A nanobody interface on a DUF1694 domain-containing protein

The target is a DUF1694 domain-containing protein from Eubacteriales, possibly a single domain of the full protein.

Target sequence: MSKSELEKALERGIYGAPELRREEIKKNLGCFRERVLKALTKKQILEPGTYKEILDAILDPRAKRLVITNDVQLSFAMDYINLAHKNKVEFTLVDGHDYSGDIGLVVVSDTAVDIENIFVTQGSS

Starting nanobody (VHH), 113 residues: DVQLVESGGGLVQPGGSLRLSCAASESIFRGNAMAWYRQGPGEQRELVAVIDTKGSTGYADSVKGRFTISRDNAKNMVYLLMSNLRPEDTAVYYCNRLSAEPWGQGTQVTVSS

Backbone model:
């Protein structure tokens, strides 16, 4: 990933106090939390099948990017990637080394959507 | 000016093999996951295989175990080795980085007896 629009925006001061948001952005694969429509953990990506909530998020007119960590093999995400392609949602792989936390996949908008619960219900704990 | 050139297609019998090649410009190839797509008659273009910069791969269910994607980062080349071809694999095959325009002309693969 080259220098991002995020880094440029932070230099211009558009996003206010960037140190308060930096940890959250790293946990969301380099994306602003308020732009996230839905997320999967790395473990959820590895589960057989697909999560309907992610498929629905990709079909949402607000969806602009599907971002996936390269920490998981792409074979587990192929259905999501193919649907993103068919719906002109840009797919981006990011180097998991640059990020933190359990999120391995996000569907994001290019504007704030402010969704309160971005996670899919995990399997029974 | 030419950003993507696919080659290696042709007419092959069922059960046969072909190796497709893709020459991509540095701007398309460098730092990006690369993919092969195909478009059959009257169908939408569909994703067939993907490879990231570290060599991790993914395949559509319809081609798993028969197709192998690979890349040569020094030459900005992407390859698709297709084995045990079926008539259903007949399509124009395109390479690109994921979810991107522009598209090349593609290379026709026809599987017929």
């Amino acid at each position: 990933m080259s220098k991002s629009e995020l880094e440029k925006a932070l230099e211009r001061g558009i996003y206010g106090a960037p140190e308060l948001r930096r940890e959250e952005i790293k946990k969301n694969l380099g994306c602003f939390r308020e732009r996230v429509l839905k997320a999967l953990t790395k473990k959820q990506i590895l589960e057989p099948g697909t999560y309907k909530e992610i498929l629905d998020a990709i079909l949402d007119p607000r969806a602009k990017r599907l971002v996936i960590t390269n920490d998981v093999q792409l074979s587990f995400a192929m259905d999501y990637i193919n649907l993103a392609h068919k719906n002109k949602v840009e797919f981006t792989l990011v180097d998991g080394h640059d990020y933190s936390g359990d999120i391995g996949l996000v569907v994001v908008s290019d504007t704030a959507v402010d969704i309160e619960n971005i996670f899919v219900t995990q399997g029974s704990s | 000016d030419v950003q993507l050139v696919e080659s290696g297609g042709g007419l092959v019998q069922p059960g046969g093999s072909l190796r497709l090649s893709c020459a991509a410009s540095e701007s398309i190839f460098r730092g990006n996951a690369m993919a092969w797509y195909r478009q059959g008659p009257g169908e939408q273009r569909e994703l067939v295989a993907v490879i990231d910069t570290k060599g991790s791969t993914g395949y559509a269910d319809s081609v798993k175990g028969r197709f192998t994607i690979s890349r040569d980062n020094a030459k900005n080349m992407v390859y698709l080795l297709m084995s045990n071809l079926r008539p259903e694999d007949t399509a124009v095959y395109y390479c690109n980085r994921l979810s991107a325009e522009p598209w090349g002309q593609g290379t026709q693969v026809t599987v017929s007896s």

The site combines a helical face, bearing Leu74, Met78, Ile81, Asn82 and His85, with a strand bearing Glu90, Phe91 and Leu93. The nanobody initially meets the helical face through framework residues Tyr37, Leu47 and Trp103 and through Val50 of CDR2. Its Asp52, Leu98 and Ser99 meet the strand. Numbering is sequential along each chain and follows no antibody scheme.

All structures and effects described here are computed, with each design assessed at its predicted interface, and none is measured. Each step mutates the best nanobody so far, called the template, and is compared with it.

1. Aspartate 52 is changed to valine and glycine 58 to leucine. Asp52 rests against target Leu93, while Gly58 grazes target Leu74, Ser75 and Met78. The pair is expected to reduce affinity, and the template stays. No reliable binding geometry emerges, though a leucine may crowd the helix where glycine leaves room.

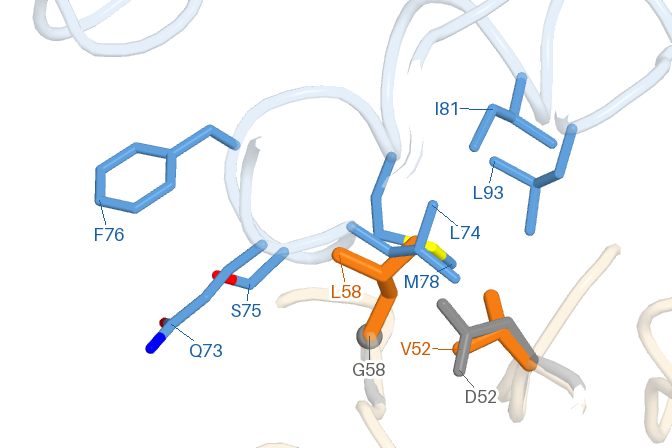
Mutations to Leu58 and Val52, laid onto the template's pose near target Leu74, Met78 and Leu93, with old side chains gray, new ones orange and target residues blue. Only one of the repeated predictions is pictured each time, with dashes for its possible hydrogen bonds; some don't hold up in repeat predictions, and the text doesn't count them.

2. Lysine 54 becomes arginine and glycine 58 becomes alanine. Lys54 only brushes target Asn70, and Gly58 lies lightly against the helix. By the model, this variant is less likely to bind, and it is set aside. Its placement is uncertain, but a second loss involving position 58 suggests that even a methyl group may be unwelcome there.

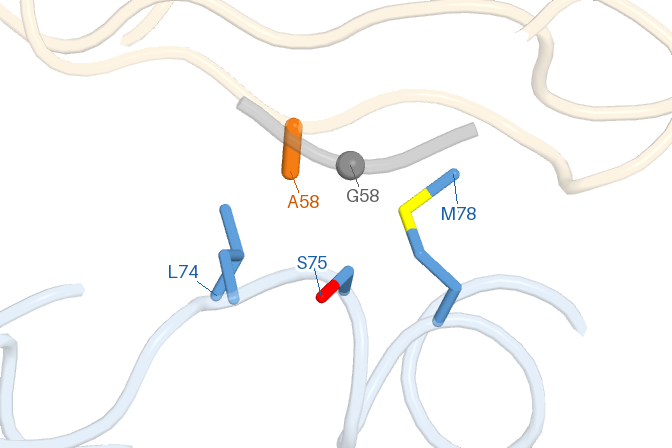
Glycine 58 to alanine, beside target Leu74, Ser75 and Met78.

3. Aspartate 52, against target Leu93, is mutated to tryptophan, and serine 99 to arginine. Ser99 hydrogen-bonds to the backbone of target Val89 and Phe91 and contacts Glu90. The combination is predicted to be deleterious and is dropped. The complex is not modelled dependably; either large side chain could obstruct the approach to the strand.

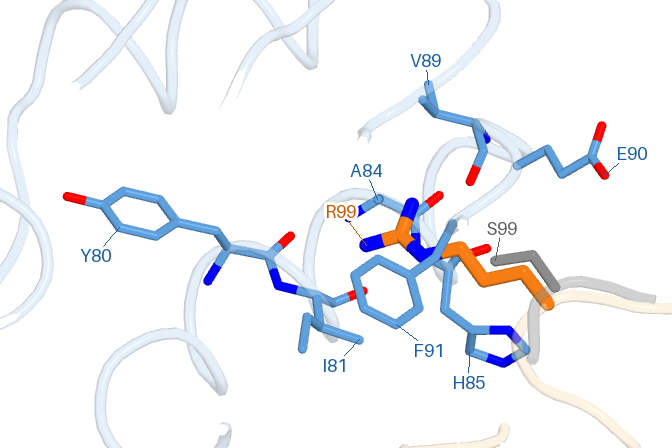
Serine 99 to arginine, laid onto the template's pose near target His85, Val89, Glu90 and Phe91.

4. Aspartate 52 goes to glycine and serine 99 again to arginine, altering the same contacts with the target strand. Affinity is expected to fall sharply, so the template is unchanged. No trustworthy pose results. Removing bulk at 52 does not rescue the variant, which casts suspicion on Arg99 without isolating it.

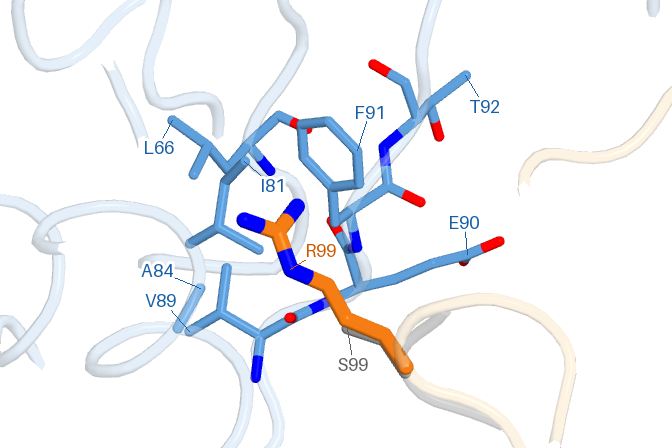
Serine 99 to arginine, superposed on the template's pose beside target Ile81, Val89, Glu90 and Phe91.

5. Lysine 54 is changed to arginine and serine 56 to aspartate. The old residues make only glancing contact, Lys54 with target Asn70 and Ser56 with target Gln73 and Leu74. The pair is expected to enhance affinity greatly and becomes the template. Arg54 lies against Asn70 and hydrogen-bonds to its backbone, while Asp56 contacts Gln73 and Leu74 and hydrogen-bonds to the Leu74 backbone. Arginine is a good donor and aspartate a good acceptor, so together they probably anchor CDR2. Since Arg54 is accommodated here, Ala58 is the likelier liability in step 2.

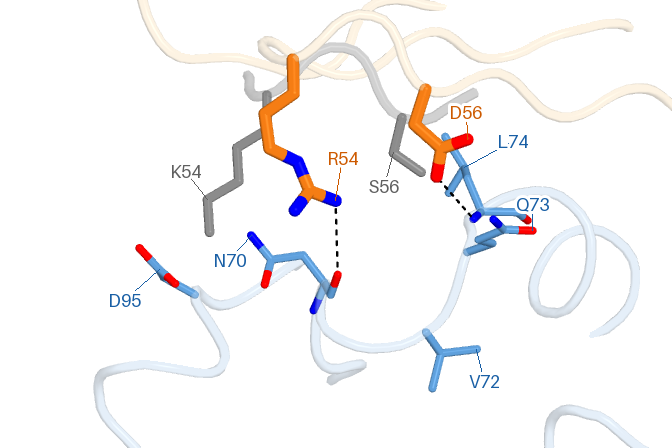
Mutations to Asp56 and Arg54, with target Asn70, Gln73, Leu74 and Asp95.

6. Alanine 33 of CDR1, just within reach of target Leu93, becomes tyrosine. Aspartate 56, bonded to the target's Leu74 backbone, becomes alanine. The variant is predicted to be strongly deleterious and is discarded. Its contacts cannot be assigned, but alanine has no side-chain acceptor and the tyrosine ring may not fit.

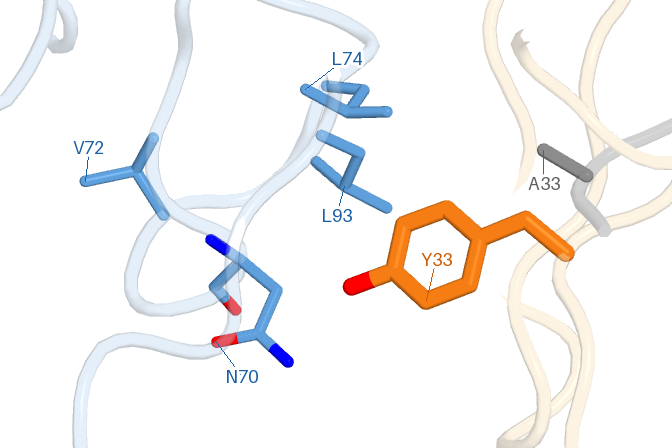
Alanine 33 to tyrosine, near target Asn70, Leu74 and Leu93.

7. Aspartate 56, at target Gln73 and Leu74, returns to serine, and leucine 98, resting on target Phe91, changes to phenylalanine. The model finds binding much less likely, and the template stands. With no convincing pose, there is no evidence of aromatic stacking, and the CDR2 anchor is probably weakened.

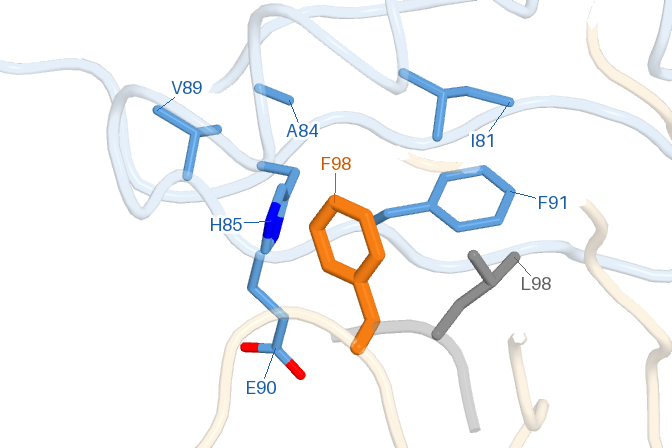
Leucine 98 to phenylalanine, near target Ile81, His85 and Phe91.

8. Valine 50 is mutated to asparagine and leucine 98 to serine. Val50 sits on target Leu74 and Met78, and Leu98 on target Phe91. A large reduction in affinity is expected, and neither mutation is kept. The geometry is unresolved, but both place polar groups against a hydrophobic surface, where shedding water is likely to be costly.

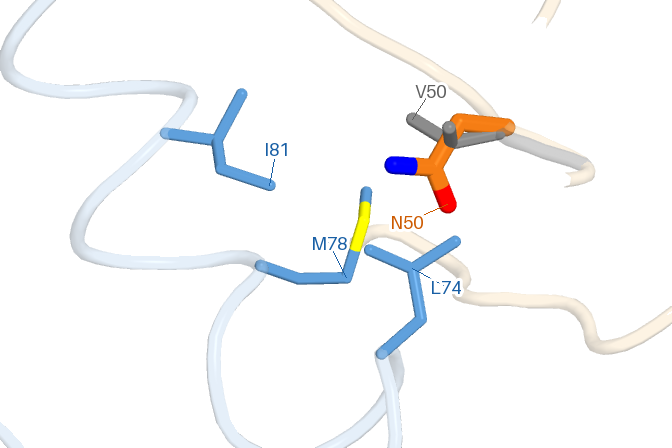
Valine 50 to asparagine, laid onto the template's pose near target Leu74, Met78 and Ile81.

9. Aspartate 56 becomes glutamate and leucine 98 becomes arginine, changing the contacts at target Leu74 and Phe91 respectively. The prediction is strongly deleterious, leaving the template in place. No dependable complex is obtained. Glutamate keeps the charge but may overshoot the backbone bond, and arginine may be poorly suited to the Phe91 surface.

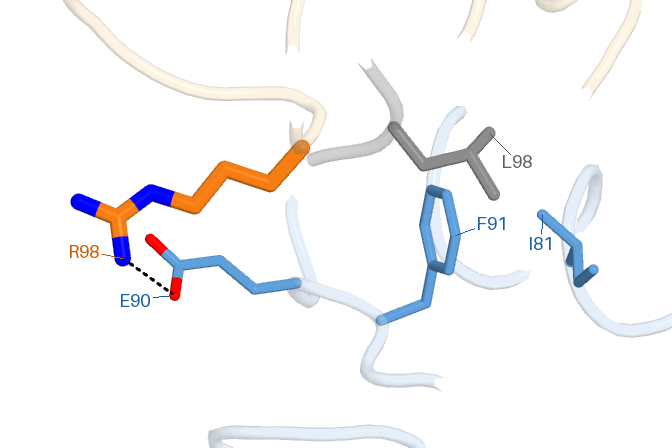
Leucine 98 to arginine, beside target Ile81, Glu90 and Phe91.

10. Aspartate 56 changes to serine, glycine 58 to alanine and leucine 98 to isoleucine. Asp56 and Gly58 lie by target Leu74, and Leu98 on target Phe91. By the model, the variant is far less likely to bind, and it is abandoned. Its pose is uncertain, and because Ser56 and Ala58 are already suspect, little can be inferred about isoleucine.

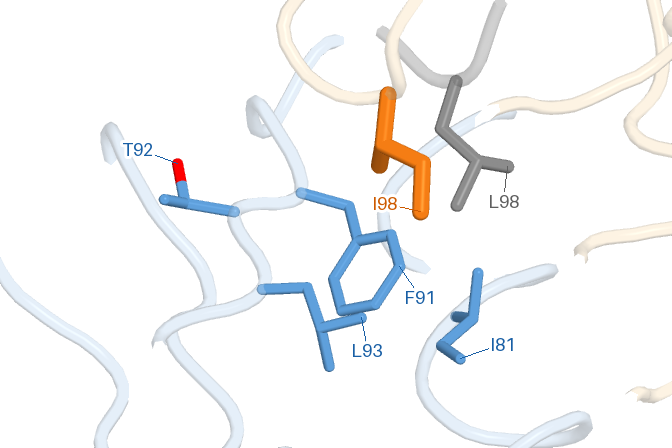
Leucine 98 to isoleucine, near target Ile81, Phe91 and Leu93.

11. Arginine 54 is mutated to asparagine and serine 99 to alanine. Arg54 bonds to the backbone of target Asn70; Ser99 contacts target Glu90 and Phe91 and bonds to the latter's backbone. The mutations are expected to reduce affinity severely and are not retained. No clear binding mode is found. Asparagine may be too short to replace arginine, and alanine lacks the serine hydroxyl.

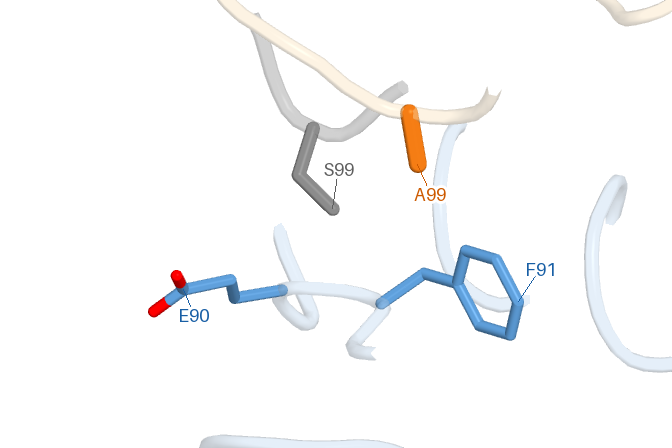
Serine 99 to alanine, with target Glu90 and Phe91.

12. Threonine 53 becomes serine, leucine 98 glycine and alanine 100 serine. Of the old residues, only Leu98 touches the target consistently, at Phe91. This set is predicted to be beneficial and becomes the template. Gly98 makes a backbone-to-backbone hydrogen bond with Phe91, Ser100 bonds to target Glu90, and Ser53 stays free of lasting contact. Nanobody Ser99 trades its contacts with Glu90 and the Phe91 backbone for a bond to target His85, while Ala33 settles on Leu93 and Val50 reaches Phe91. An unfavorable approach of nanobody Asp61 to target Asp79 also disappears. Glycine probably lets CDR3 draw closer to the strand than the other residues tried at 98, although its share of the gain is not isolated.

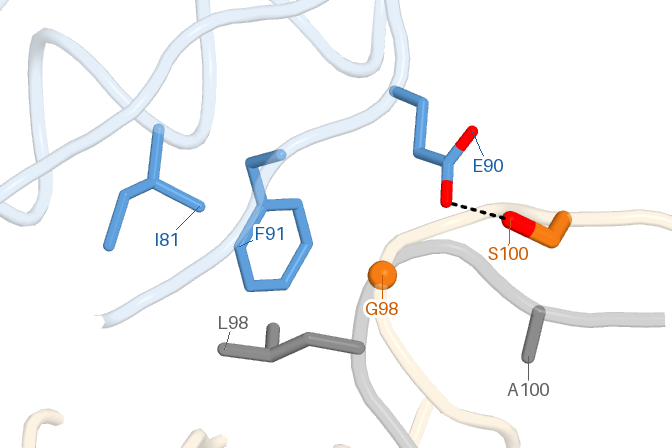
Mutations to Gly98 and Ser100, near target Ile81, Glu90 and Phe91.

13. Arginine 54 reverts to lysine, aspartate 56 to serine and glycine 98 to leucine. In this template Arg54 bonds to target Asn70 and forms a salt bridge with target Asp95, while Asp56 and Gly98 bond to the backbone of target Leu74 and Phe91. The reversions are predicted to be highly deleterious, and the template is retained. Lys54 keeps the salt bridge but loses Asn70, Ser56 only skims Leu74, and Leu98 leans on Phe91 without the backbone bond. Nanobody Ala33 loses Leu93, Val50 loses Phe91, Arg45 loses a backbone bond to target His85, and Asp61 again nears target Asp79. Regained framework contacts from Leu47 and Trp103 apparently cannot compensate.

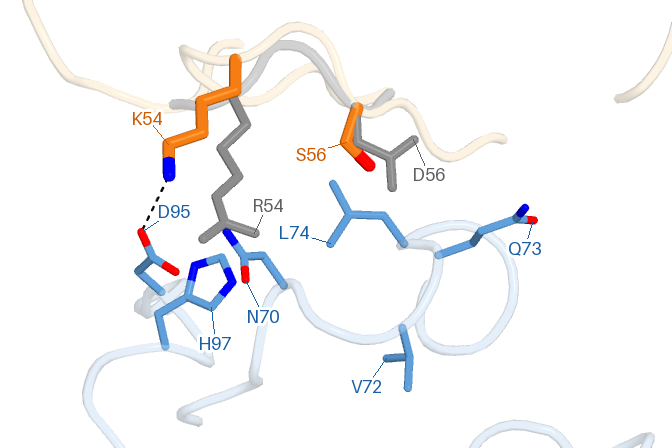
Mutations to Lys54 and Ser56, with target Asn70, Leu74 and Asp95.

14. Valine 50, nestled against target Leu74, Met78 and Phe91, changes to tryptophan. Serine 99, bonded to target His85, changes to phenylalanine. The model makes binding far less likely, so both are left behind. The variant cannot be placed reliably, perhaps because the rings exceed the available space.

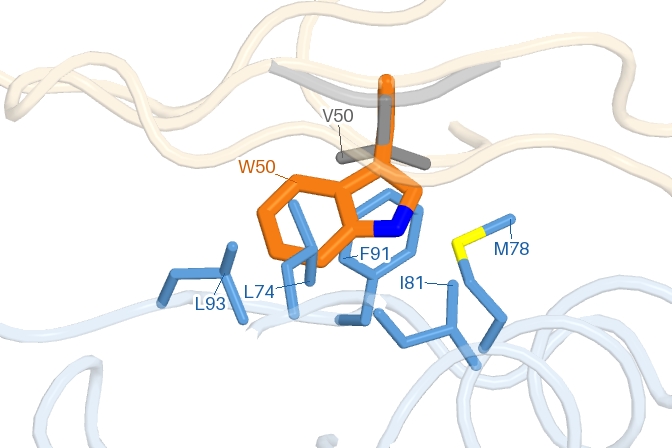
Valine 50 to tryptophan, laid onto the template's pose near target Leu74, Met78 and Phe91.

15. Aspartate 52 is mutated to serine and serine 99 to glycine. Asp52 now only grazes target Asn70, Leu74 and Leu93, and Ser99 bonds to target His85. The pair is expected to enhance affinity and is adopted as the template. Ser52 brushes Leu74 and Leu93, and Gly99 has only faint contact with Glu90. Nanobody Asp56 adds packing on Leu74, while Ser100 lies against Glu90 without its hydrogen bond. These contacts do not readily explain the gain, though removing a charge beside the leucines and freeing the CDR3 backbone may help.

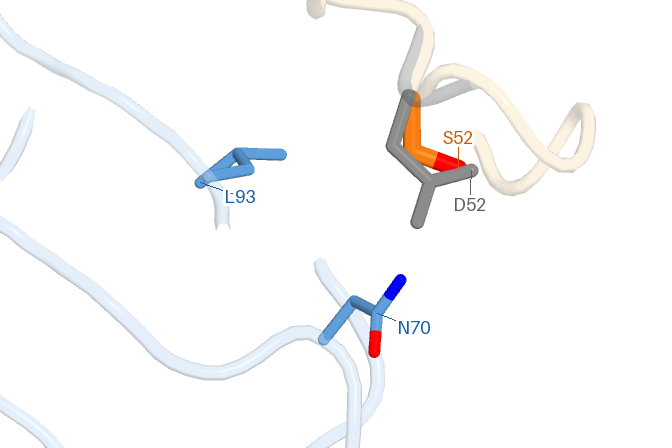
Aspartate 52 to serine, beside target Asn70 and Leu93.

16. Serine 52 becomes methionine, tyrosine 59 glutamate and glycine 99 asparagine. All touch the target lightly: Ser52 at Leu74 and Leu93, Tyr59 at Met78, and Gly99 at Glu90. A steep loss of affinity is predicted, and the template holds. No credible pose is available, but added bulk at 52 or 99, or a charge near Met78, could be responsible.

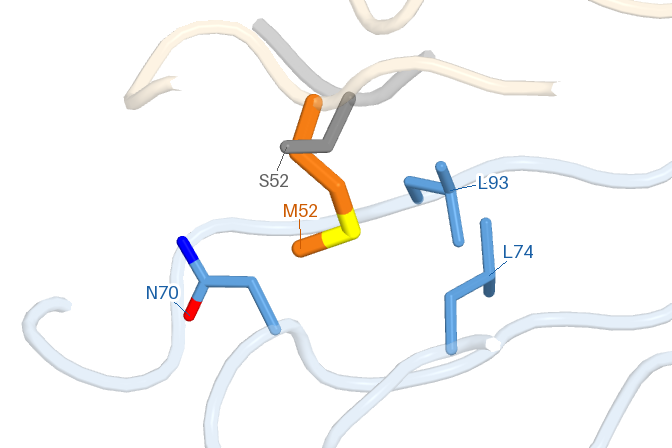
Serine 52 to methionine, near target Asn70, Leu74 and Leu93.

The best design overall is that of step 15, which carries Ser52, Ser53, Arg54, Asp56, Gly98, Gly99 and Ser100. Its interface is modelled with confidence, and it is predicted to be far more likely to bind than the starting nanobody.

Final sequence: DVQLVESGGGLVQPGGSLRLSCAASESIFRGNAMAWYRQGPGEQRELVAVISSRGDTGYADSVKGRFTISRDNAKNMVYLLMSNLRPEDTAVYYCNRGGSEPWGQGTQVTVSS

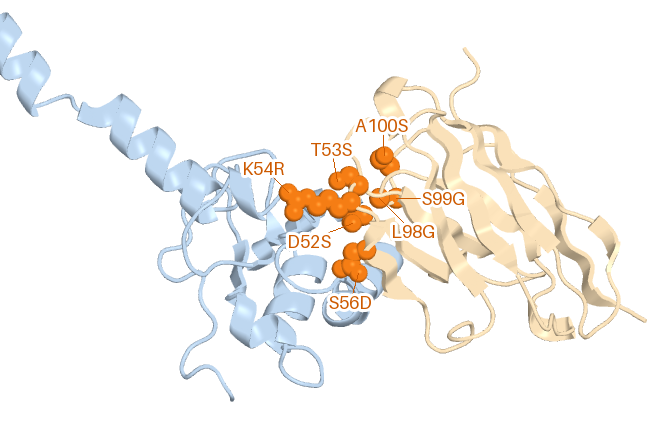
The final complex, with the target pale blue, the nanobody pale orange and side chains that differ from the start as orange spheres.

The predictions favor a binder that covers the target's hydrophobic surface with modest nonpolar side chains: Leu47 on Met78, Ile81 and Asn82, Val50 on Leu74, Met78 and Phe91, and Ala33 on Leu93. Framework Tyr37 and the backbone of Arg45 hold target His85. In CDR2, they favor arginine at 54 to pair with target Asp95 and aspartate at 56 to bond with the Leu74 backbone. Along the strand, they favor glycine at 98 for backbone pairing with Phe91, glycine at 99, and serines at 52 and 100.

The same predictions argue against bulk at nanobody positions 33, 50, 52, 98 and 99, a polar residue at 50, any side chain at 58, and replacing Arg54 or Asp56. Because every step combines mutations, these preferences are firmer as a pattern than at any single position.